Mutational analysis of a minibinder against a nuclear transport factor 2 family protein

The target was a nuclear transport factor 2 family protein from Solirubrobacterales bacterium.

Target sequence: MSEENVNAAMTPPERELIANLQRMFDAYNRGDFDLVGEFVDPDVELVTIDRLTELRGVDEFRAWLEPTTVDTVAAELEQFEVAGNNVLVRHFNRGRGLRSGISHEIHFWAVWTFNEAGLVTRCVGFRDDQEANAREAAGLSE

Starting binder sequence: MEPISPEDKKKLFELMAKYHKEAYSENPDKEKLEKYENEIVEFGKKIGIGDKDVIFFLWRYKD

Predicted complex (target, then binder):
């Protein structure tokens, strides 16, 4: 039902961008990180939350998404807004620490930028309390 | 929204490396992992990073 409402408001090219993200994160949730890398441009850039790190290239992008000290990660894409080649997404991730067994949940925003081939060229992460900054970065603020 | 200084990032990454080393040891000590995680969260708080954000980064930290 929620996807129906979003699809009714968007053009077919816009829906395809969202579908690409959904397919990429379906692969992520299955642990298929080689497939995840096929959704991004070879020169993809990733800026993590708070600019703690900035990564470039498909190998670094794939490695970043593959968790290291967490036992289980489930990623959900909760909200989508398209502006040109940018998609603003609210993410919800759940995980459990690899050795501690302690569960954590996080909401955050990300702006995903695509080229004309439908490959991701840039992803910039924002804290959940930085929605306004994420919207501005996506070109959605007025 | 102050930029995180290079010195603070270095300290944060040193704390994360300590956690990572214990987490990937042959027989990880759960009490050490909890202690190191708390140190990471407390330092993140001191430099303006939320608890959940710093844990999210820790989960993907690689040396």
């Amino acid at each position: 039902m929620s996807e129906e409402n979003v699809n009714a408001a968007m053009t077919p090219p816009e829906r395809e961008l969202i579908a690409n993200l959904q397919r990429m994160f379906d692969a992520y949730n299955r642990g298929d990180f080689d497939l995840v890398g096929e959704f991004v441009d070879p020169d993809v850039e990733l800026v993590t939350i708070d600019r703690l790190t900035e990564l470039r290239g498909v190998d670094e992008f794939r490695a970043w998404l593959e968790p290291t000290t967490v036992d289980t990660v489930a990623a959900e894409l909760e909200q989508f807004e398209v502006a040109g080649n940018n998609v603003l997404v609210r993410h919800f991730n759940r995980g459990r620490g690899l050795r501690s067994g302690i569960s954590h949940e996080i909401h955050f925003w990300a702006v995903w930028t695509f080229n004309e081939a439908g490959l991701v060229t840039r992803c910039v992460g924002f804290r959940d309390d930085q929605e306004a900054n994420a919207r501005e970065a996506a070109g959605l603020s007025e | 929204m102050e930029p995180i200084s290079p010195e603070d990032k270095k300290k944060l990454f040193e704390l994360m490396a300590k956690y990572h080393k214990e987490a990937y040891s042959e027989n990880p000590d759960k009490e050490k992992l909890e202690k190191y995680e708390n140190e990471i969260v407390e330092f993140g708080k001191k430099i303006g990073i939320g608890d959940k954000d710093v844990i999210f980064f820790l989960w993907r930290y690689k040396d």

All structures and binding changes described here were predicted by computation, not observed experimentally.

The first variant introduced Lys52→Ile into helix 3 of the starting binder, the initial template, where the lysine lay against target Ile106. Assessed against the template, its predicted binding was judged worse. No reliable bound structure emerged to explain the loss, and the template was kept.

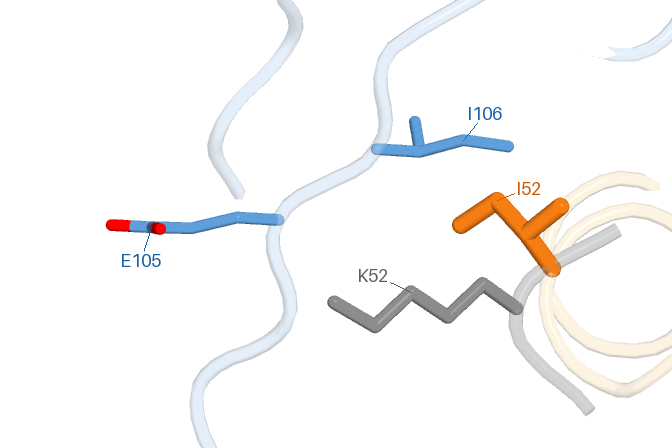
Lys52→Ile laid onto the template's pose near target Glu105 and Ile106, with the old side chain gray, the new one orange and target residues blue. In every panel, a dashed line is a polar contact in that particular model; the text goes by what most predictions agree on, which may be fewer bonds.

Asp53→Tyr replaced a helix 3 residue that touched target Ile49 and Arg127, near the like charge of target Asp50. The modelled variant looked neither better nor worse than the template and was not adopted. Tyrosine added contact with target Ile106 and hydrogen bonds to the backbone of target His107 and Asp128, perhaps offset by contacts lost elsewhere.

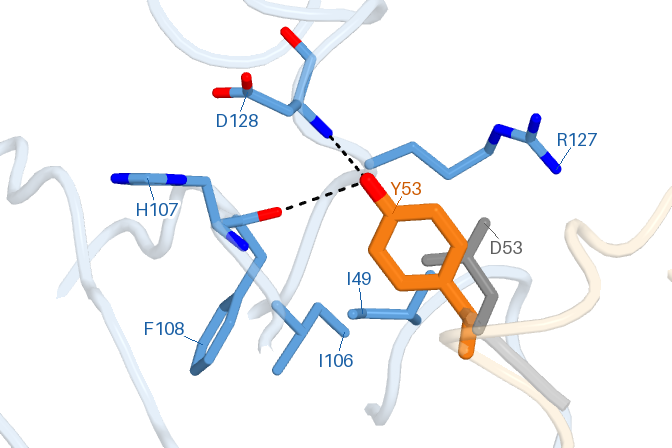
Asp53→Tyr with target Ile49, Ile106, His107, Arg127 and Asp128.

Lys62→Glu altered the binder's C-terminal loop, where lysine hydrogen-bonded to the target backbone at Ala63 and Glu66 and touched target Thr68. Compared with the template, this binder showed a large loss of predicted affinity. It could not be placed confidently, plausibly because glutamate cannot donate hydrogen bonds to backbone carbonyls.

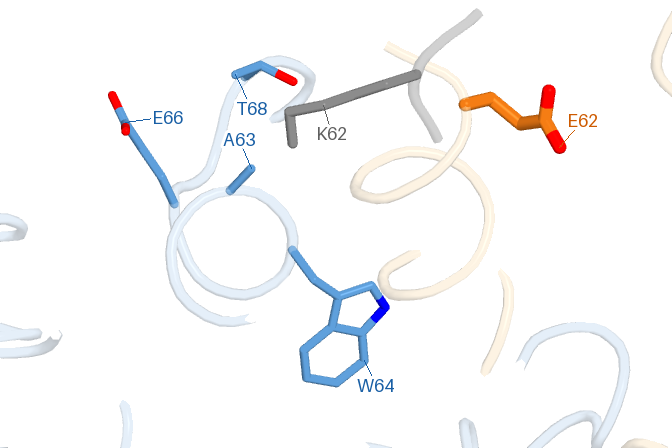
Lys62→Glu with target Ala63, Trp64, Glu66 and Thr68.

Trp59→Thr changed a helix 3 residue that rested against target Val70, Arg94, Gly95 and His104 while its backbone hydrogen-bonded to target Thr68 and Thr69. The computed affinity came out far behind the template's. No dependable complex was obtained; threonine was probably too small to replace the indole ring.

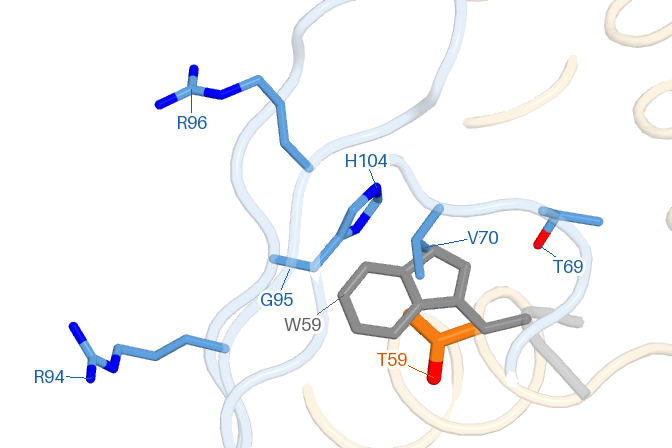
Trp59→Thr with target Thr69, Val70, Arg94, Gly95 and His104.

Glu37→Asp shortened a helix 2 side chain that hydrogen-bonded to target His104. The predicted effect was weaker binding. The binding mode was uncertain, but since the charge was preserved, the shorter reach may have been responsible.

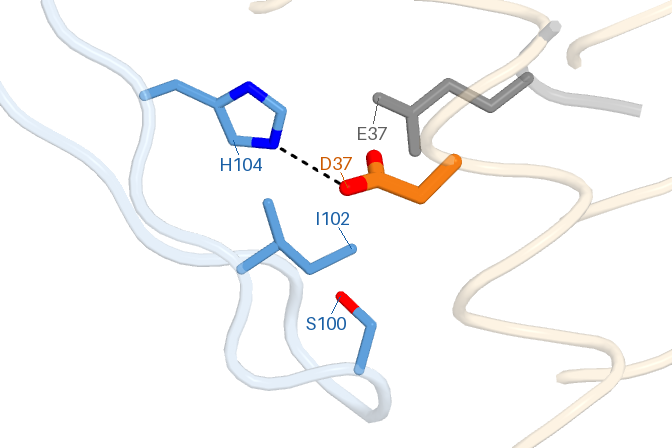
Glu37→Asp with target Ser100, Ile102 and His104.

Leu12→Tyr enlarged a helix 1 residue in contact with target Leu52. When the variant was weighed against the template, its modelled binding was judged worse. Its placement was unreliable, although a bulkier, more polar ring might fit this aliphatic contact poorly.

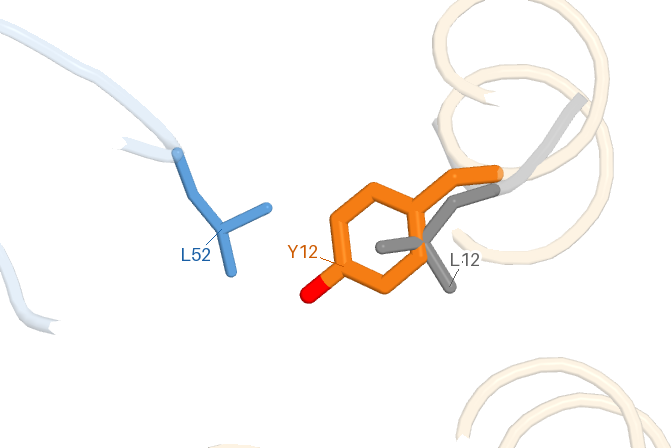
Leu12→Tyr laid onto the template's pose near target Leu52.

His20→Gln, also in helix 1, replaced a residue lying against target Thr69. In the prediction, the variant looked about as good a binder as the template, which was retained. Glutamine made the same contact, suggesting that the imidazole ring was dispensable.

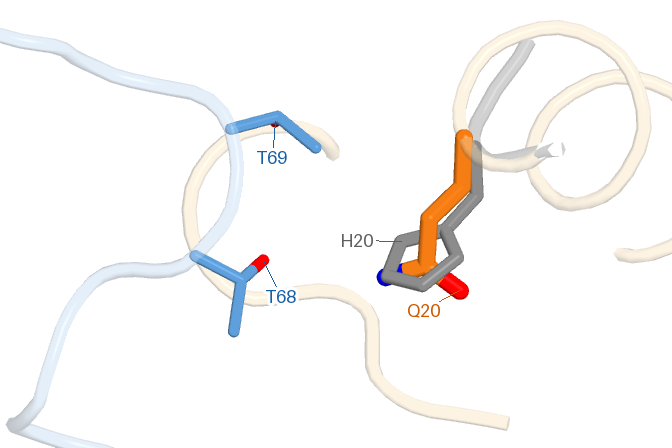
His20→Gln with target Thr68 and Thr69.

Arg60→His removed a helix 3 arginine that touched target Trp64 and hydrogen-bonded to its backbone and to target Tyr28. Relative to the template, this binder showed a gain in predicted affinity, and it became the new template. Histidine gave up both hydrogen bonds but nestled against target Trp64, Leu65 and Pro67. A compact ring may suit this largely nonpolar patch better than a long, charged chain.

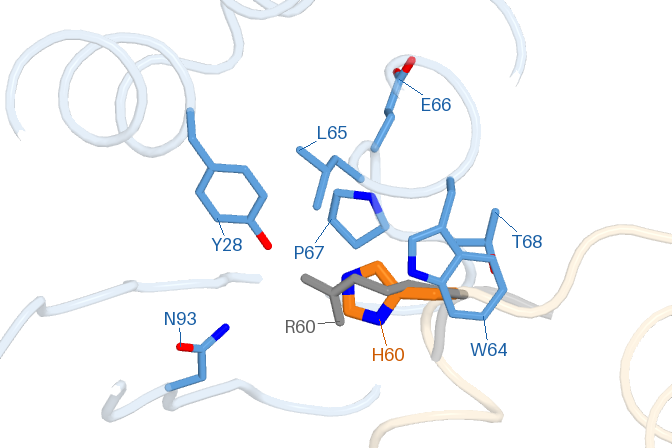
Arg60→His with target Tyr28, Trp64, Leu65 and Pro67.

The next variant combined Glu34→Gln in helix 2 with Asp53→Glu and Phe57→Arg in helix 3. In the template, Glu34 had no persistent target contact, Asp53 touched target Arg127, and Phe57 touched target Leu52 and Thr53. The computed affinity came out far ahead, and all three mutations entered the template. Binder Gln34 reached target Ile102, and binder Glu53 added target Ile106. Binder Arg57 hydrogen-bonded to target Thr48 and Thr53, formed a salt bridge with target Asp50, and lay along target Leu52 and Trp64. This polar network was a plausible contributor, but no variant isolated any of the three mutations.

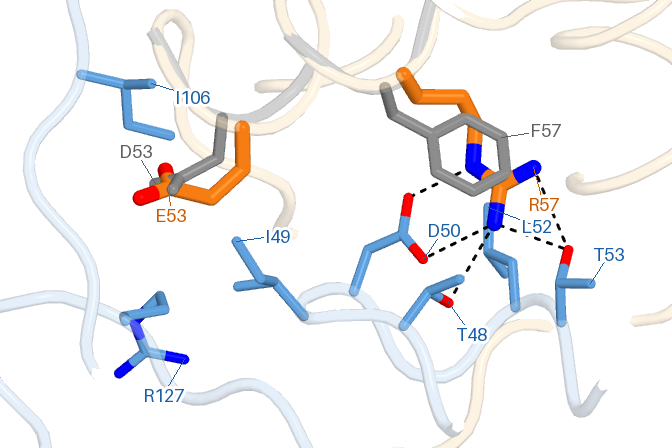
Phe57→Arg and Asp53→Glu with target Thr48, Asp50, Thr53, Ile106 and Arg127.

Glu37→Arg, Trp59→Glu and Lys62→His were then made together. The old residues had respectively engaged target His104, the target surface around Val70 and Gly95, and the target backbone at Ala63 and Glu66. The expected effect was much weaker binding. No trustworthy complex was found; removing the tryptophan may have sufficed, although each position had already been sensitive to a different substitution.

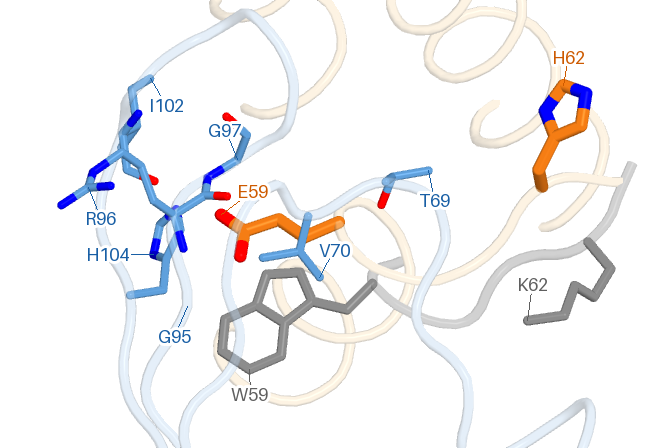
Trp59→Glu and Lys62→His laid onto the template's pose near target Thr69, Val70, Gly95 and His104.

Phe56→Met replaced a helix 3 ring seated against target Ile49, Asn93, Ile106 and Phe108. Evaluated against the template, its predicted binding was judged worse. Methionine kept the hydrophobic partners but lost target Asn93, and its flexible chain probably filled the site less well.

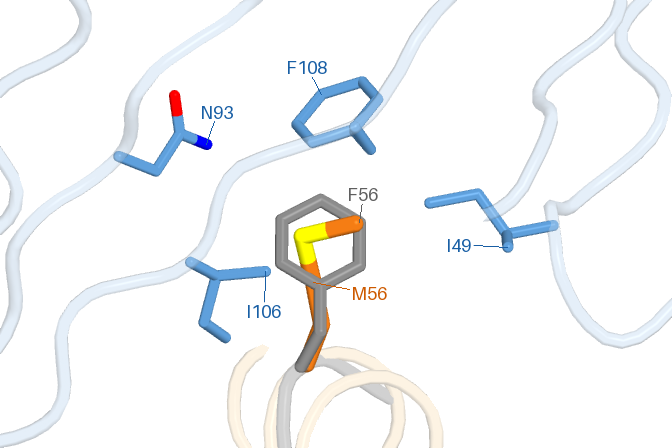
Phe56→Met with target Ile49, Asn93, Ile106 and Phe108.

Lys52→Leu was combined with the reversions Glu53→Asp and Arg57→Phe. The lysine had hydrogen-bonded to the backbone of target Glu105, the glutamate had touched target Ile106 and Arg127, and the arginine had engaged target Thr48, Asp50 and Thr53. The modelled variant looked like a far worse binder than the template. It could not be positioned with confidence. Loss of the arginine's polar network was a reasonable explanation, though the three effects could not be separated.

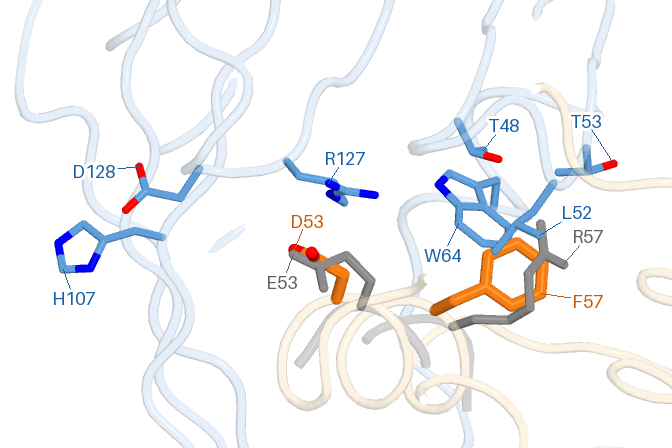
Arg57→Phe and Glu53→Asp with target Thr48, Leu52, Thr53, Trp64 and Arg127.

Lys52→Ser changed only that lysine, which touched target Ile106 as well as bonding to target Glu105. In comparison to the template, this binder showed a loss of predicted affinity. Serine still met target Ile106 but lost the hydrogen bond. Together with the isoleucine result, this suggested a need for both length and a polar tip.

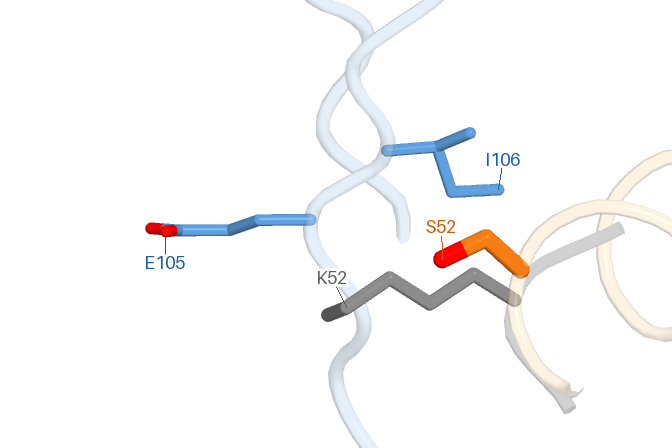
Lys52→Ser with target Glu105 and Ile106.

Tyr24→His altered a helix 1 residue that hydrogen-bonded to the backbone of target Thr68 and leaned on target Thr68 and Leu98. The computed affinity came out about even, and the template was unchanged. Histidine preserved the hydrogen bond and the contact with target Leu98, so either polar ring apparently served.

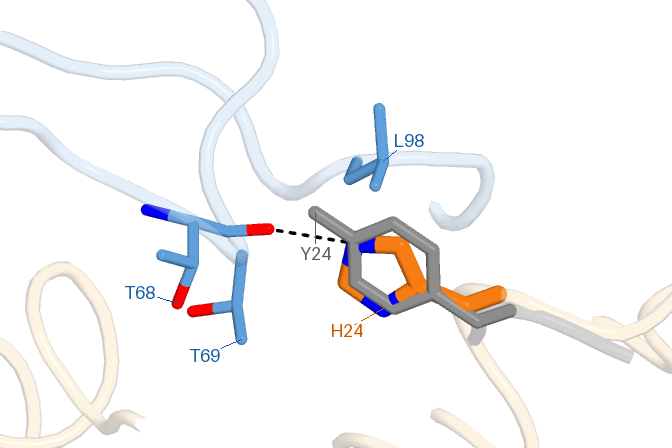
Tyr24→His with target Thr68, Thr69 and Leu98.

Glu2→Lys reversed the charge of a residue in the binder's N-terminal loop that had no lasting target contact. Binding was predicted to become neither stronger nor weaker, and the mutation was not kept. Lysine likewise found no stable partner, which probably explained the indifference.

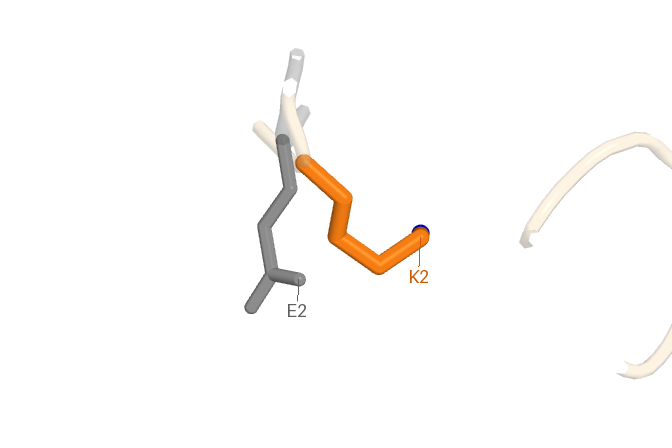
Glu2→Lys, with no target residue close enough to be drawn.

Pro28→Ala changed the loop between binder helices 1 and 2, where proline touched target Arg99. Assessed against the template, its predicted binding was judged better, and the variant became the template. Alanine kept that contact, while the backbone of binder Ser25 gained a hydrogen bond to target Arg99. Removing the proline's constraint may have let the loop settle around the arginine.

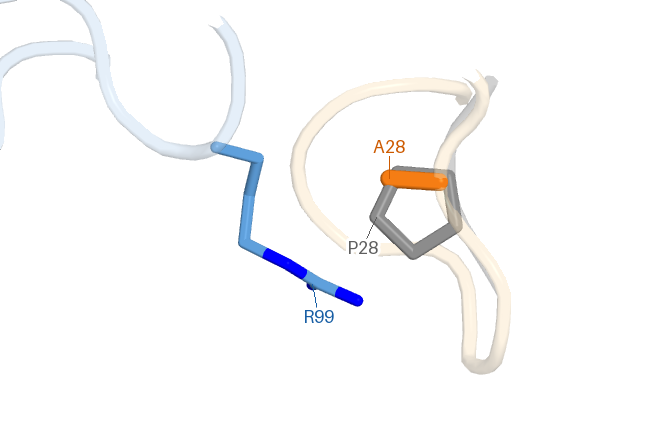
Pro28→Ala with target Arg99.

Ile49→Glu affected the binder loop before helix 3, where isoleucine only grazed target Asp50 and Leu52. Compared with the template, this binder showed a large loss of computed affinity. Glutamate made only marginal contact with target Asp50 and Arg127, so direct contacts explained little. Repulsion from the aspartate or disturbed packing within the binder might have contributed.

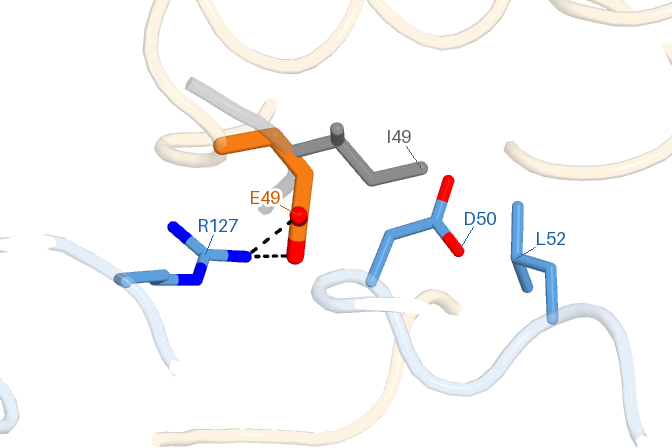
Ile49→Glu with target Asp50, Leu52 and Arg127.

His60→Ile replaced the helix 3 histidine, which in this template rested on target Trp64 and Leu65. The predicted affinity came out far behind. Isoleucine retained only target Trp64, and binder Lys52 and Glu53 also lost contacts. Since histidine had also outperformed arginine, its flat shape probably mattered more than hydrophobicity alone.

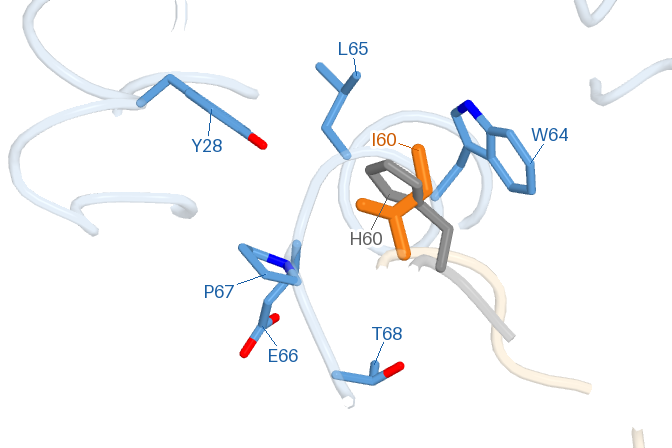
His60→Ile with target Tyr28, Trp64, Leu65 and Pro67.

The best design overall carried Pro28→Ala, Glu34→Gln, Asp53→Glu, Phe57→Arg and Arg60→His. It was predicted to bind far better than the starting binder, with a confidently modelled interface.

Final binder sequence: MEPISPEDKKKLFELMAKYHKEAYSENADKEKLQKYENEIVEFGKKIGIGDKEVIFRLWHYKD

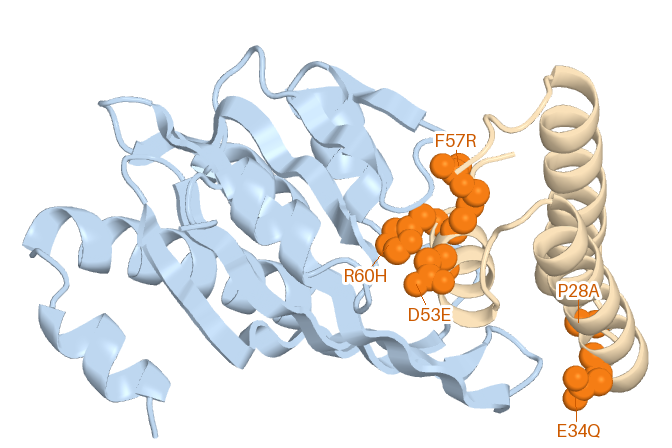
The final complex, with the target pale blue, the binder pale orange and side chains that differ from the start as orange spheres.

The predictions favored an interface built around binder helix 3: large aromatics at positions 56 and 59, facing target Phe108 and His104 respectively, and histidine at 60 against target Trp64 and Leu65. They also favored binder Arg57 beside target Asp50, although only as a set with binder Gln34 and Glu53. Long polar side chains were preferred around this core, with binder Lys52 and Lys62 bonding to the target backbone and binder Glu37 reaching target His104. Alanine was preferred to proline at binder position 28, next to target Arg99.

Binder positions 2, 20, 24 and 53 tolerated the single substitutions tried. The predictions argued against shortening binder Glu37 or Lys52, removing the rings at binder positions 56, 59 or 60, putting tyrosine at binder position 12, and placing an acidic side chain at binder position 49 or 62.